# Redesigning a minibinder against a lupin EF-hand protein

Our target is an EF-hand domain-containing protein from Lupinus.

Here is its sequence: MAKFDSKALPSNLPMIEKKIREILRKADKNKDNCLSRDELKKAFKDFGSYWPDLRSYLAMKKADTNRDGHISGEDELDMLVDYILDCKSKHYKF

And here is the starting minibinder: PIEEVIRLLKEKGFSPTVREIIRKELRSGGSAEKVLKVVKQNSNASDAALEMIADAGEDAARAQNQ

The two are predicted to dock like this:
């Protein structure tokens, strides 16, 4: 299994991932490197989601592996980014 | 895309009442809170159904804005 950060995906993927991480960083208003569901809702609004509330619920459910109601730590954040990349490939235009 | 989602929900065993609530919310871009409540009643299909509903809603919104 390859463990490099680079992925064999579309040529603009690094730019897209960078934008996703910037929007998530902005949504972390208290800068504690944890994202609440409300912060995720704001992030999905910025991604252009029609239903940010529903998407924040789904994203939390996918990435919050310890079920504390927050996305924290690199593993949970990576899972969140992967979910958002999938959403972007299907729906968003950024 | 909305009626396809509703057909799949019927195959997954969602009642006509639940399907009608979901249809109304998809058409109007309404309350995710209502959709979450009705889908959670059917726990064996909840996450997959929510993904289909979210996808259908965003596809419908995109068609309206273009």

Every structure and binding outcome that follows is computed, not measured.

## E51K/I53R/D55E

Predicted binding by the E51K/I53R/D55E mutant falls far behind that of the starting design. All three positions sit on binder helix 4. Originally, E51 and D55 form salt bridges with target R55, while I53 rests against target W51. The mutant cannot be placed reliably, but new positive charges plausibly suit neither the arginine nor the greasy contact. The starting design remains our incumbent, the best so far, on which we build until something beats it.

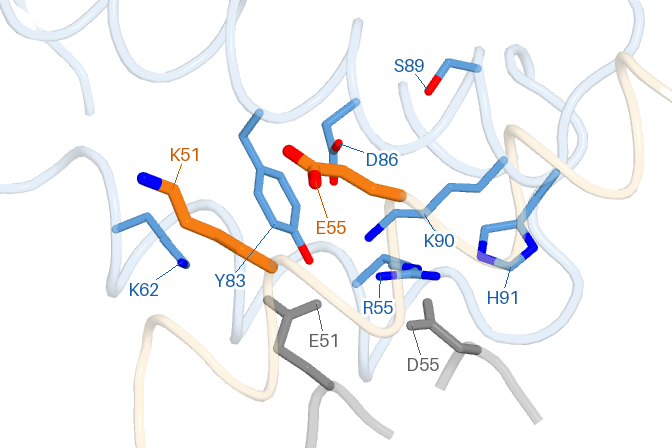
E51K and D55E, laid onto the earlier pose near target R55, Y83 and H91, with old side chains gray, new ones orange and target residues blue. These views use one predicted model apiece and draw its polar contacts as dashes; some don't hold up in repeat predictions, and the text doesn't count them.

## A32I/E58F

Engineered into the incumbent, A32I/E58F greatly loosens predicted binding. Binder A32, on helix 3, touches target D53 and L54. Binder E58, on helix 4, pairs with target R55 and hydrogen-bonds to S49 and Y92. We get no dependable complex, but phenylalanine cannot supply those polar bonds, and isoleucine may crowd its neighbours.

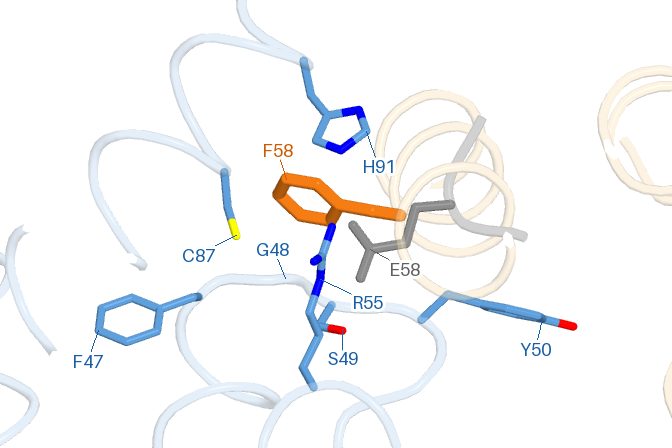
E58F among target S49, Y50 and R55.

## I53T/A61V

According to the prediction, I53T/A61V makes the binder much worse at holding the target. In the incumbent, helix 4 sets I53 against target W51 and A61 against target Y50. Threonine may be too polar or valine too bulky, though the mutant's placement is too uncertain to tell.

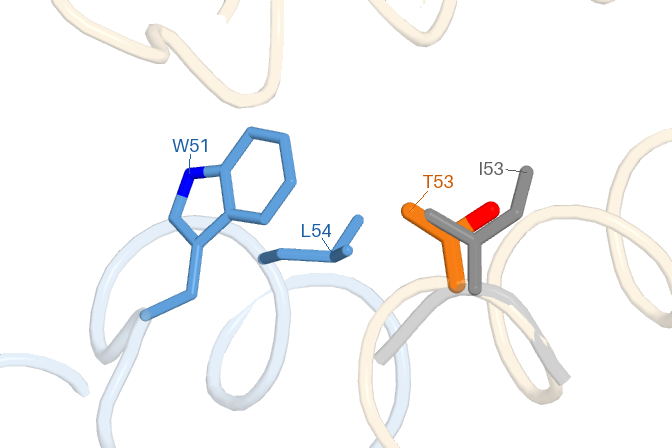
I53T beside target W51 and L54.

## E25R/K40T/I53L

With E25R/K40T/I53L, modelled binding is essentially unaffected. Binder positions 25 and 53 still touch target W51, the leucine also reaches target L54, and position 40 has no lasting contact either way. The binder shifts, bringing helix 2 onto target Y57 while its L26 and A32 lose contacts. Gains and losses may cancel, and we keep the incumbent.

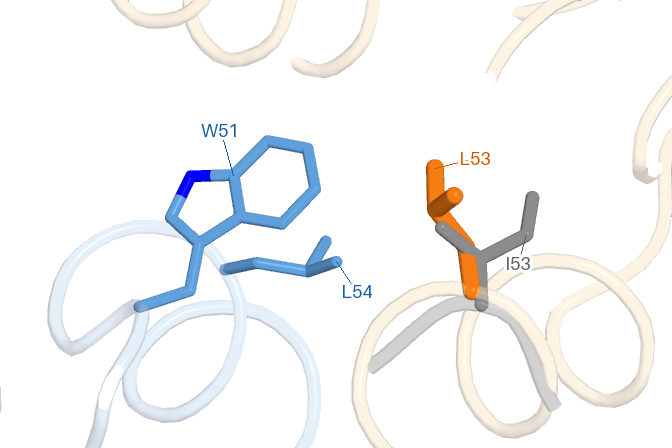
I53L beside target W51 and L54.

## T17E/L50V

Computed binding by the T17E/L50V mutant surpasses that of the incumbent. On binder helix 4, the shorter valine keeps leucine's contacts with target Y57 and L58 and adds L54, perhaps fitting this hydrophobic patch more closely. Position 17, on binder helix 2, makes no persistent contact before or after, though its new charge could act at a distance. We carry both substitutions forward.

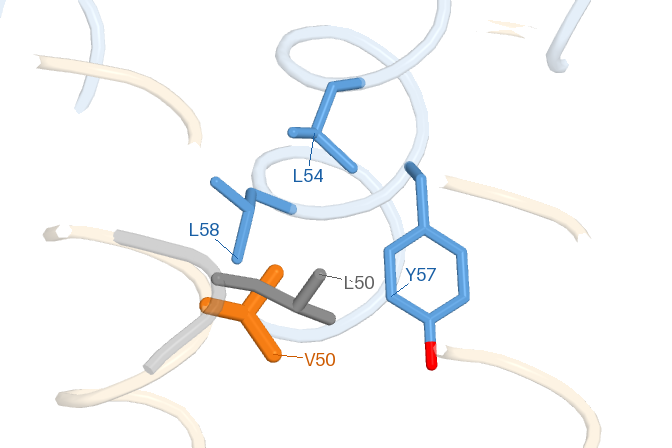
L50V against target L54, Y57 and L58.

## L36F/E58K

Introduced into the new incumbent, L36F/E58K is expected to loosen binding drastically. No trustworthy arrangement emerges. Lysine reverses the charge of binder E58, so its salt bridge with target R55 probably becomes a repulsion. Phenylalanine may also overfill the space where binder L36 meets target D53, L54 and Y57.

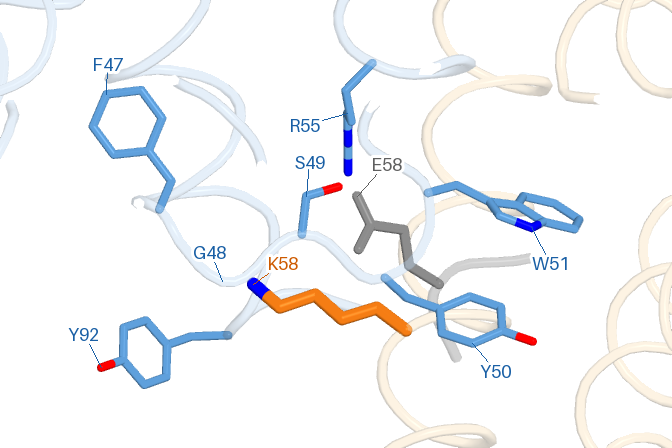
E58K near target S49, R55 and Y92.

## K24R/V35E

The prediction has K24R/V35E making the binder better at holding the target. On binder helix 2, K24 has no regular partner, whereas arginine forms a salt bridge with target D53. On helix 3, E35 touches target W51 as valine does, presumably through its carbon stem. Binder E17 and V18 also settle onto target Y57, while A32 and L36 give up contacts. Closer engagement of helix 2 may explain the gain, and this mutant becomes the incumbent.

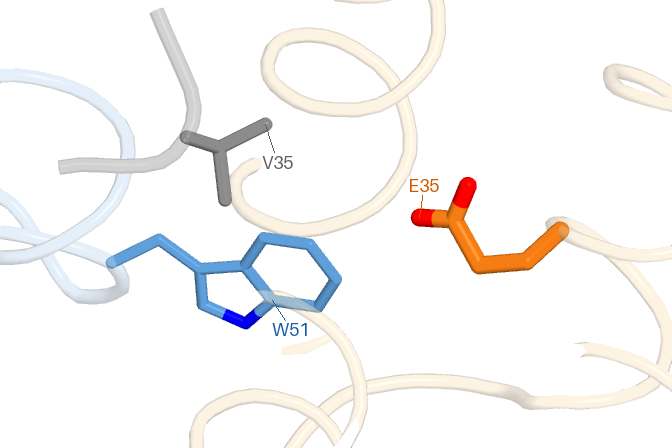
V35E beside target W51, with the old binder laid onto the new pose.

## L26N/D59S/R62A

As for L26N/D59S/R62A, predicted binding suffers badly. In the incumbent, L26 leans on target W51, D59 hydrogen-bonds to target H91, and R62 touches target Y50 and bonds to the H91 backbone. The mutant's position is unresolved, but polar asparagine and the two shortened side chains could weaken all of these.

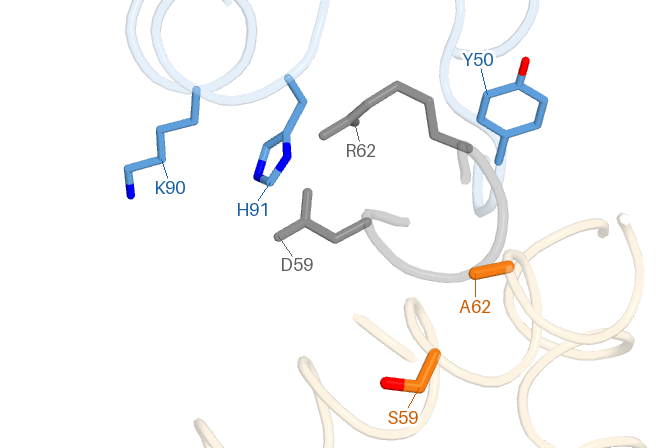
R62A and D59S, laid onto the earlier pose near target Y50, K90 and H91.

## E51I/E58Q

Modelled binding by E51I/E58Q trails the incumbent's by a wide margin. Both binder glutamates pair with target R55, with E51 also bonding to target Y83 and E58 to target S49. Neither replacement holds a stable contact, and the binder moves. Glutamine keeps roughly the shape of glutamate, which suggests that charge matters, although we cannot separate it from the isoleucine.

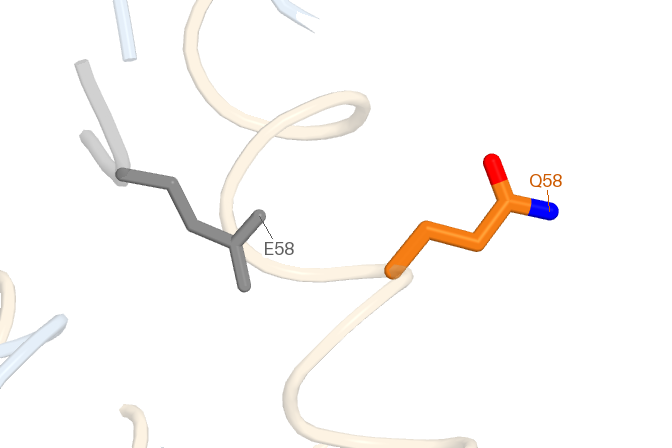
E58Q, with the old binder laid onto the new pose and no target residue near enough to draw.

## R24K/V50L

Built into the incumbent, the reversions R24K/V50L sharply loosen computed binding. Lysine drops the salt bridge to target D53, and leucine keeps target L54 but trades L58 for Y57. As the binder repositions, its E17, V18 and I21 lose contacts. Positive charge alone may be insufficient at position 24, where arginine offers more reach and more hydrogen-bond donors.

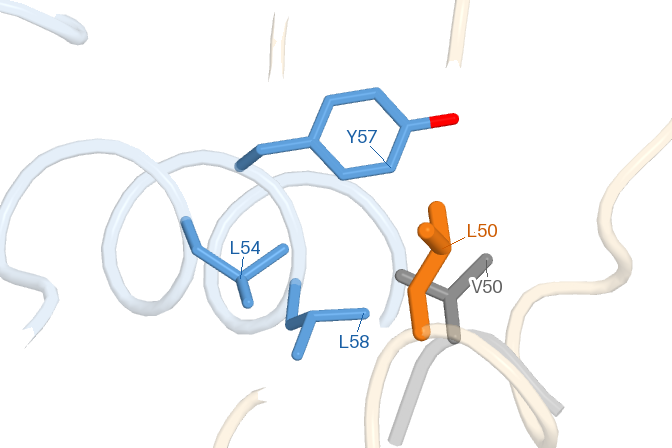
V50L against target L54, Y57 and L58.

## L26K/E51V

By the prediction, L26K/E51V leaves the binder far less able to hold the target. We have no reliable structure, so consider what is removed. Valine cannot reproduce binder E51's bonds to target R55 and Y83, and lysine puts a charge where binder L26 offers target W51 a hydrophobic surface.

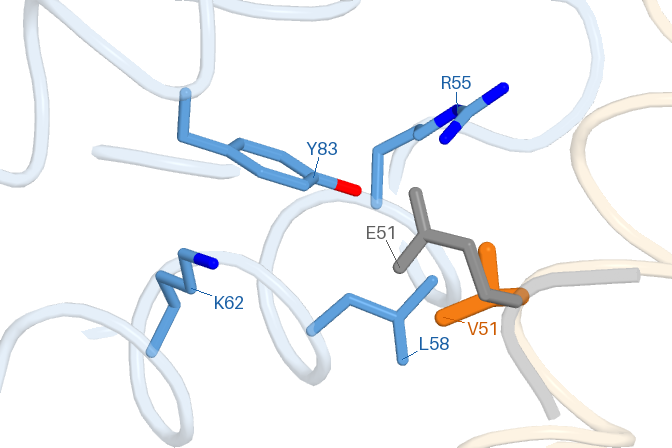
E51V near target R55, L58 and Y83.

## I21L/A54L

In the case of I21L/A54L, expected binding suffers. Leucine at binder position 21 keeps the same target partners, D53, L54 and Y57. At binder position 54, the larger side chain reaches beyond target L54 to W51 and R55. Yet binder E25 and G29 lose hydrogen bonds, so the added bulk may disturb the surrounding fit.

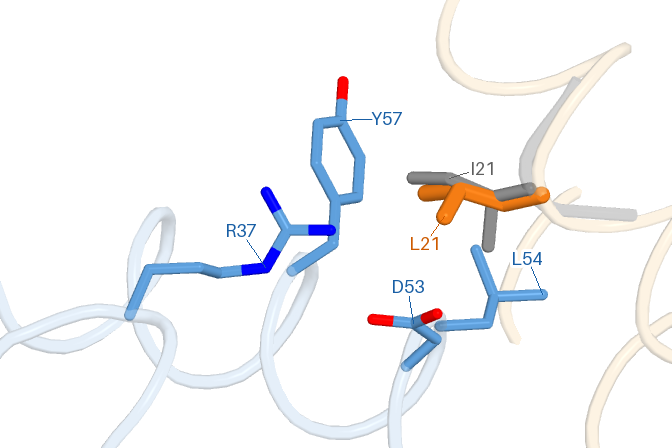
I21L among target D53, L54 and Y57.

## E17D/E51M/I53A

Predicted binding by E17D/E51M/I53A lags far behind the incumbent's. With no convincing complex, we can only infer why. Methionine lacks the charge that pairs binder E51 with target R55, and aspartate may be too short to keep binder E17's salt bridge with target R37. Binder I53 only grazes target W51 and L54, though it could support the fold.

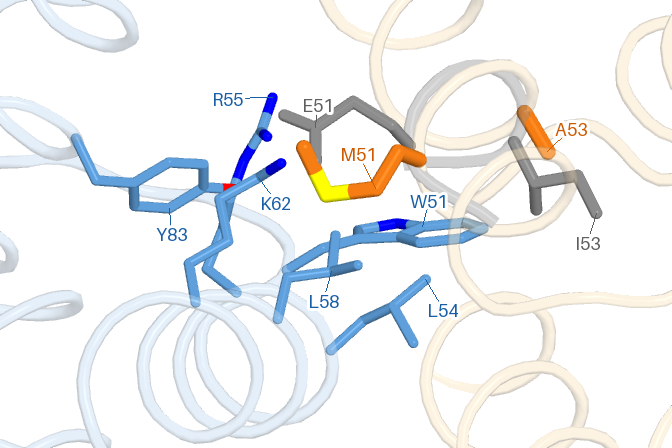
E51M and I53A, laid onto the earlier pose near target W51, R55 and Y83.

## S46D/M52K/R62W

Engineered into the incumbent, S46D/M52K/R62W greatly tightens predicted binding. Near the end of binder helix 4, tryptophan gives up arginine's hydrogen bond to the target H91 backbone and lies against both Y50 and H91. A broad ring plausibly suits these aromatic neighbours. Binder E58 also gains a hydrogen bond to target Y92. Binder positions 46, in a loop, and 52, on helix 4, have no lasting contacts before or after, but may help indirectly. All three substitutions go forward.

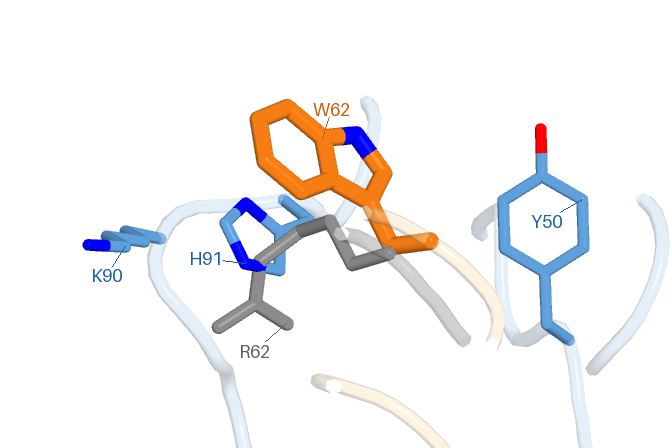
R62W beside target Y50, K90 and H91.

## E35A/W62R

According to the model, E35A/W62R makes the binder much poorer at holding the target. Alanine loses binder E35's contact with target W51. Arginine still touches target Y50 and H91 and even regains the backbone hydrogen bond. That bond apparently cannot make up for the missing ring, the shortened position 35, or both.

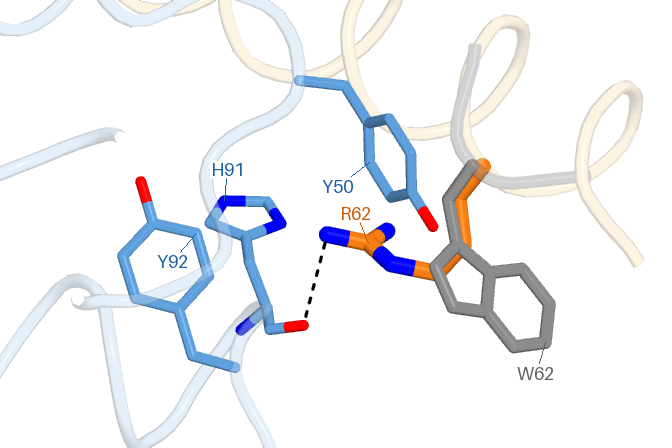
W62R near target Y50, H91 and Y92.

## R24K/E35I

With R24K/E35I, computed binding suffers heavily. Isoleucine maintains contact with target W51, but lysine again fails to bridge to target D53. The binder shifts, and its E17 and V18 leave target Y57. This echoes R24K/V50L and suggests that R24 helps anchor helix 2.

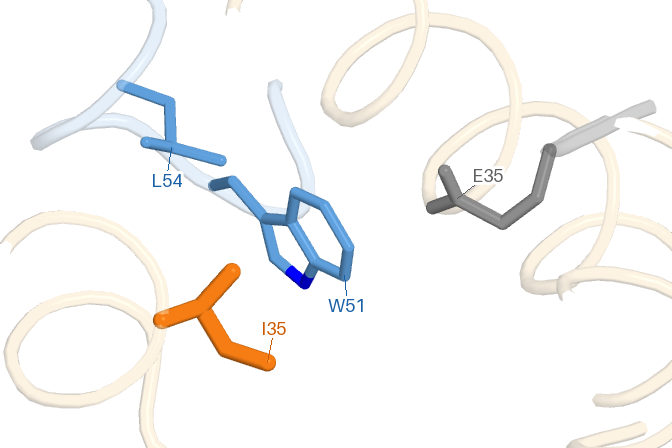
E35I near target W51 and L54, with the old binder laid onto the new pose.

## L26T/N65Y

Binding by L26T/N65Y is predicted to fall far short of the incumbent's. Threonine still touches target W51, but binder G29 and E35 lose their hold on that residue. At the tip of helix 4, tyrosine loses asparagine's contact with target Y50. Either change could loosen the grip on this target loop.

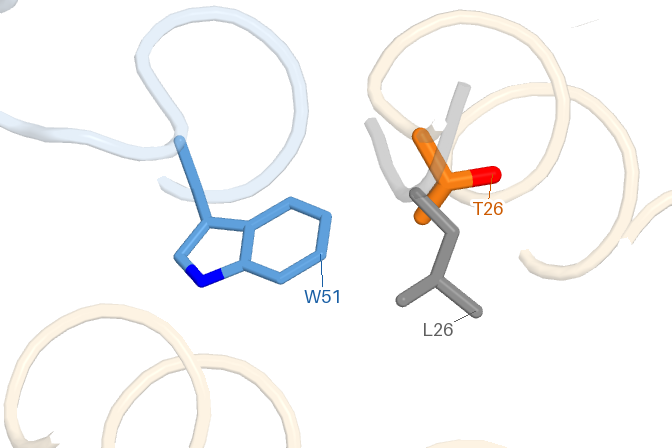
L26T beside target W51.

## E17T/E35V/W62R

Put back into the incumbent, the starting residues in E17T/E35V/W62R severely loosen modelled binding. Threonine loses target R37 and Y57, valine keeps target W51, and arginine exchanges packing against target H91 for a backbone hydrogen bond. Binder V18 and I21 also lose contacts, so a loosened helix 2 may share responsibility with the missing tryptophan.

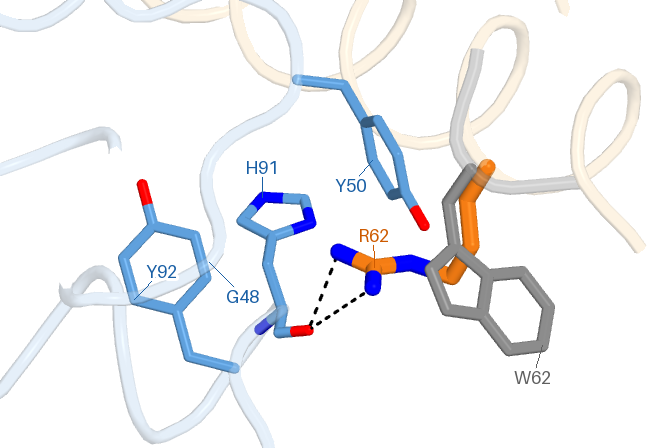
W62R among target G48, Y50, H91 and Y92.

## E17D/I21N/E25N

The prediction says E17D/I21N/E25N makes the binder far worse at holding the target. Along the incumbent's helix 2, E17 pairs with target R37, I21 covers target D53, L54 and Y57, and E25 bonds to the target backbone at D53 and L54. None of the replacements sustains a contact, and the binder moves. They probably lack the reach or, at position 21, the hydrophobic surface.

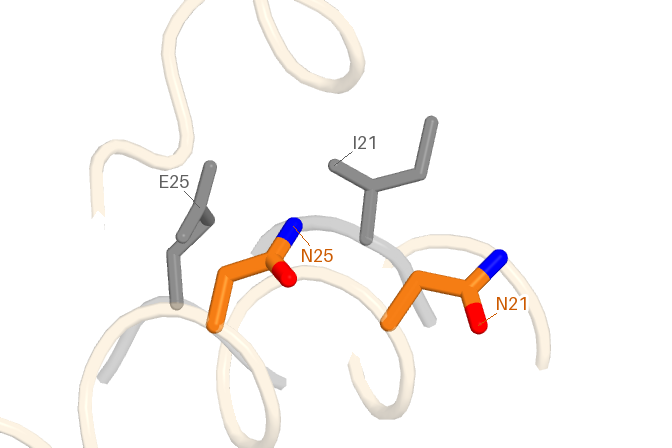
E25N and I21N, with the old binder laid onto the new pose and no target residue near enough to draw.

## What this target wants from a binder

Our best design carries T17E/K24R/V35E/S46D/L50V/M52K/R62W. Its interface is modelled with confidence, and its predicted binding is far better than the starting design's.

Here is its sequence: PIEEVIRLLKEKGFSPEVREIIRRELRSGGSAEKELKVVKQNSNADDAAVEKIADAGEDAAWAQNQ

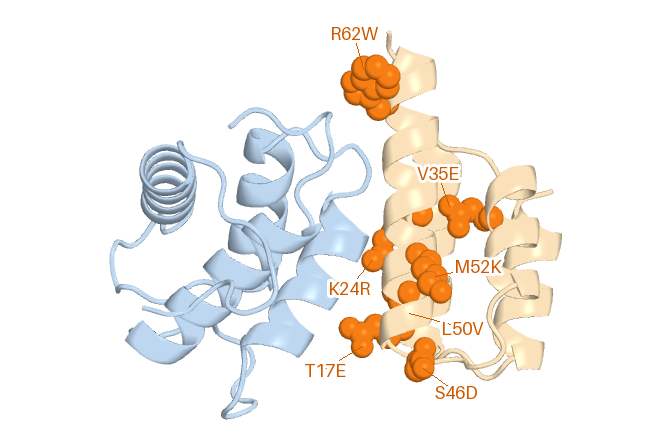
The final complex, with the target pale blue, the binder pale orange and side chains that differ from the start as orange spheres.

Every mutant combines substitutions, so lessons about single positions remain inferences. First, the predictions favor acidic side chains around target R55, supplied by binder E51, D55 and E58. Every mutant that replaces either glutamate fares far worse.

Second, they favor a well-seated helix 2. Binder E17 and R24 reach opposite charges on target R37 and D53, E25 bonds to the target backbone, and V18 and I21 provide hydrophobic contact with target Y57. Alongside them, helix 4 presents the compact V50 and A54 to target L54.

Third, they favor covering the target's aromatic loop residues. Binder L26 and E35 lie against target W51, while a tryptophan at binder position 62 spans target Y50 and H91.

What should we avoid? The predictions argue against neutralizing or reversing the charges facing target R55, shortening the charged side chains of helix 2, making binder positions 21 or 26 polar, and, more tentatively, adding bulk at binder position 54.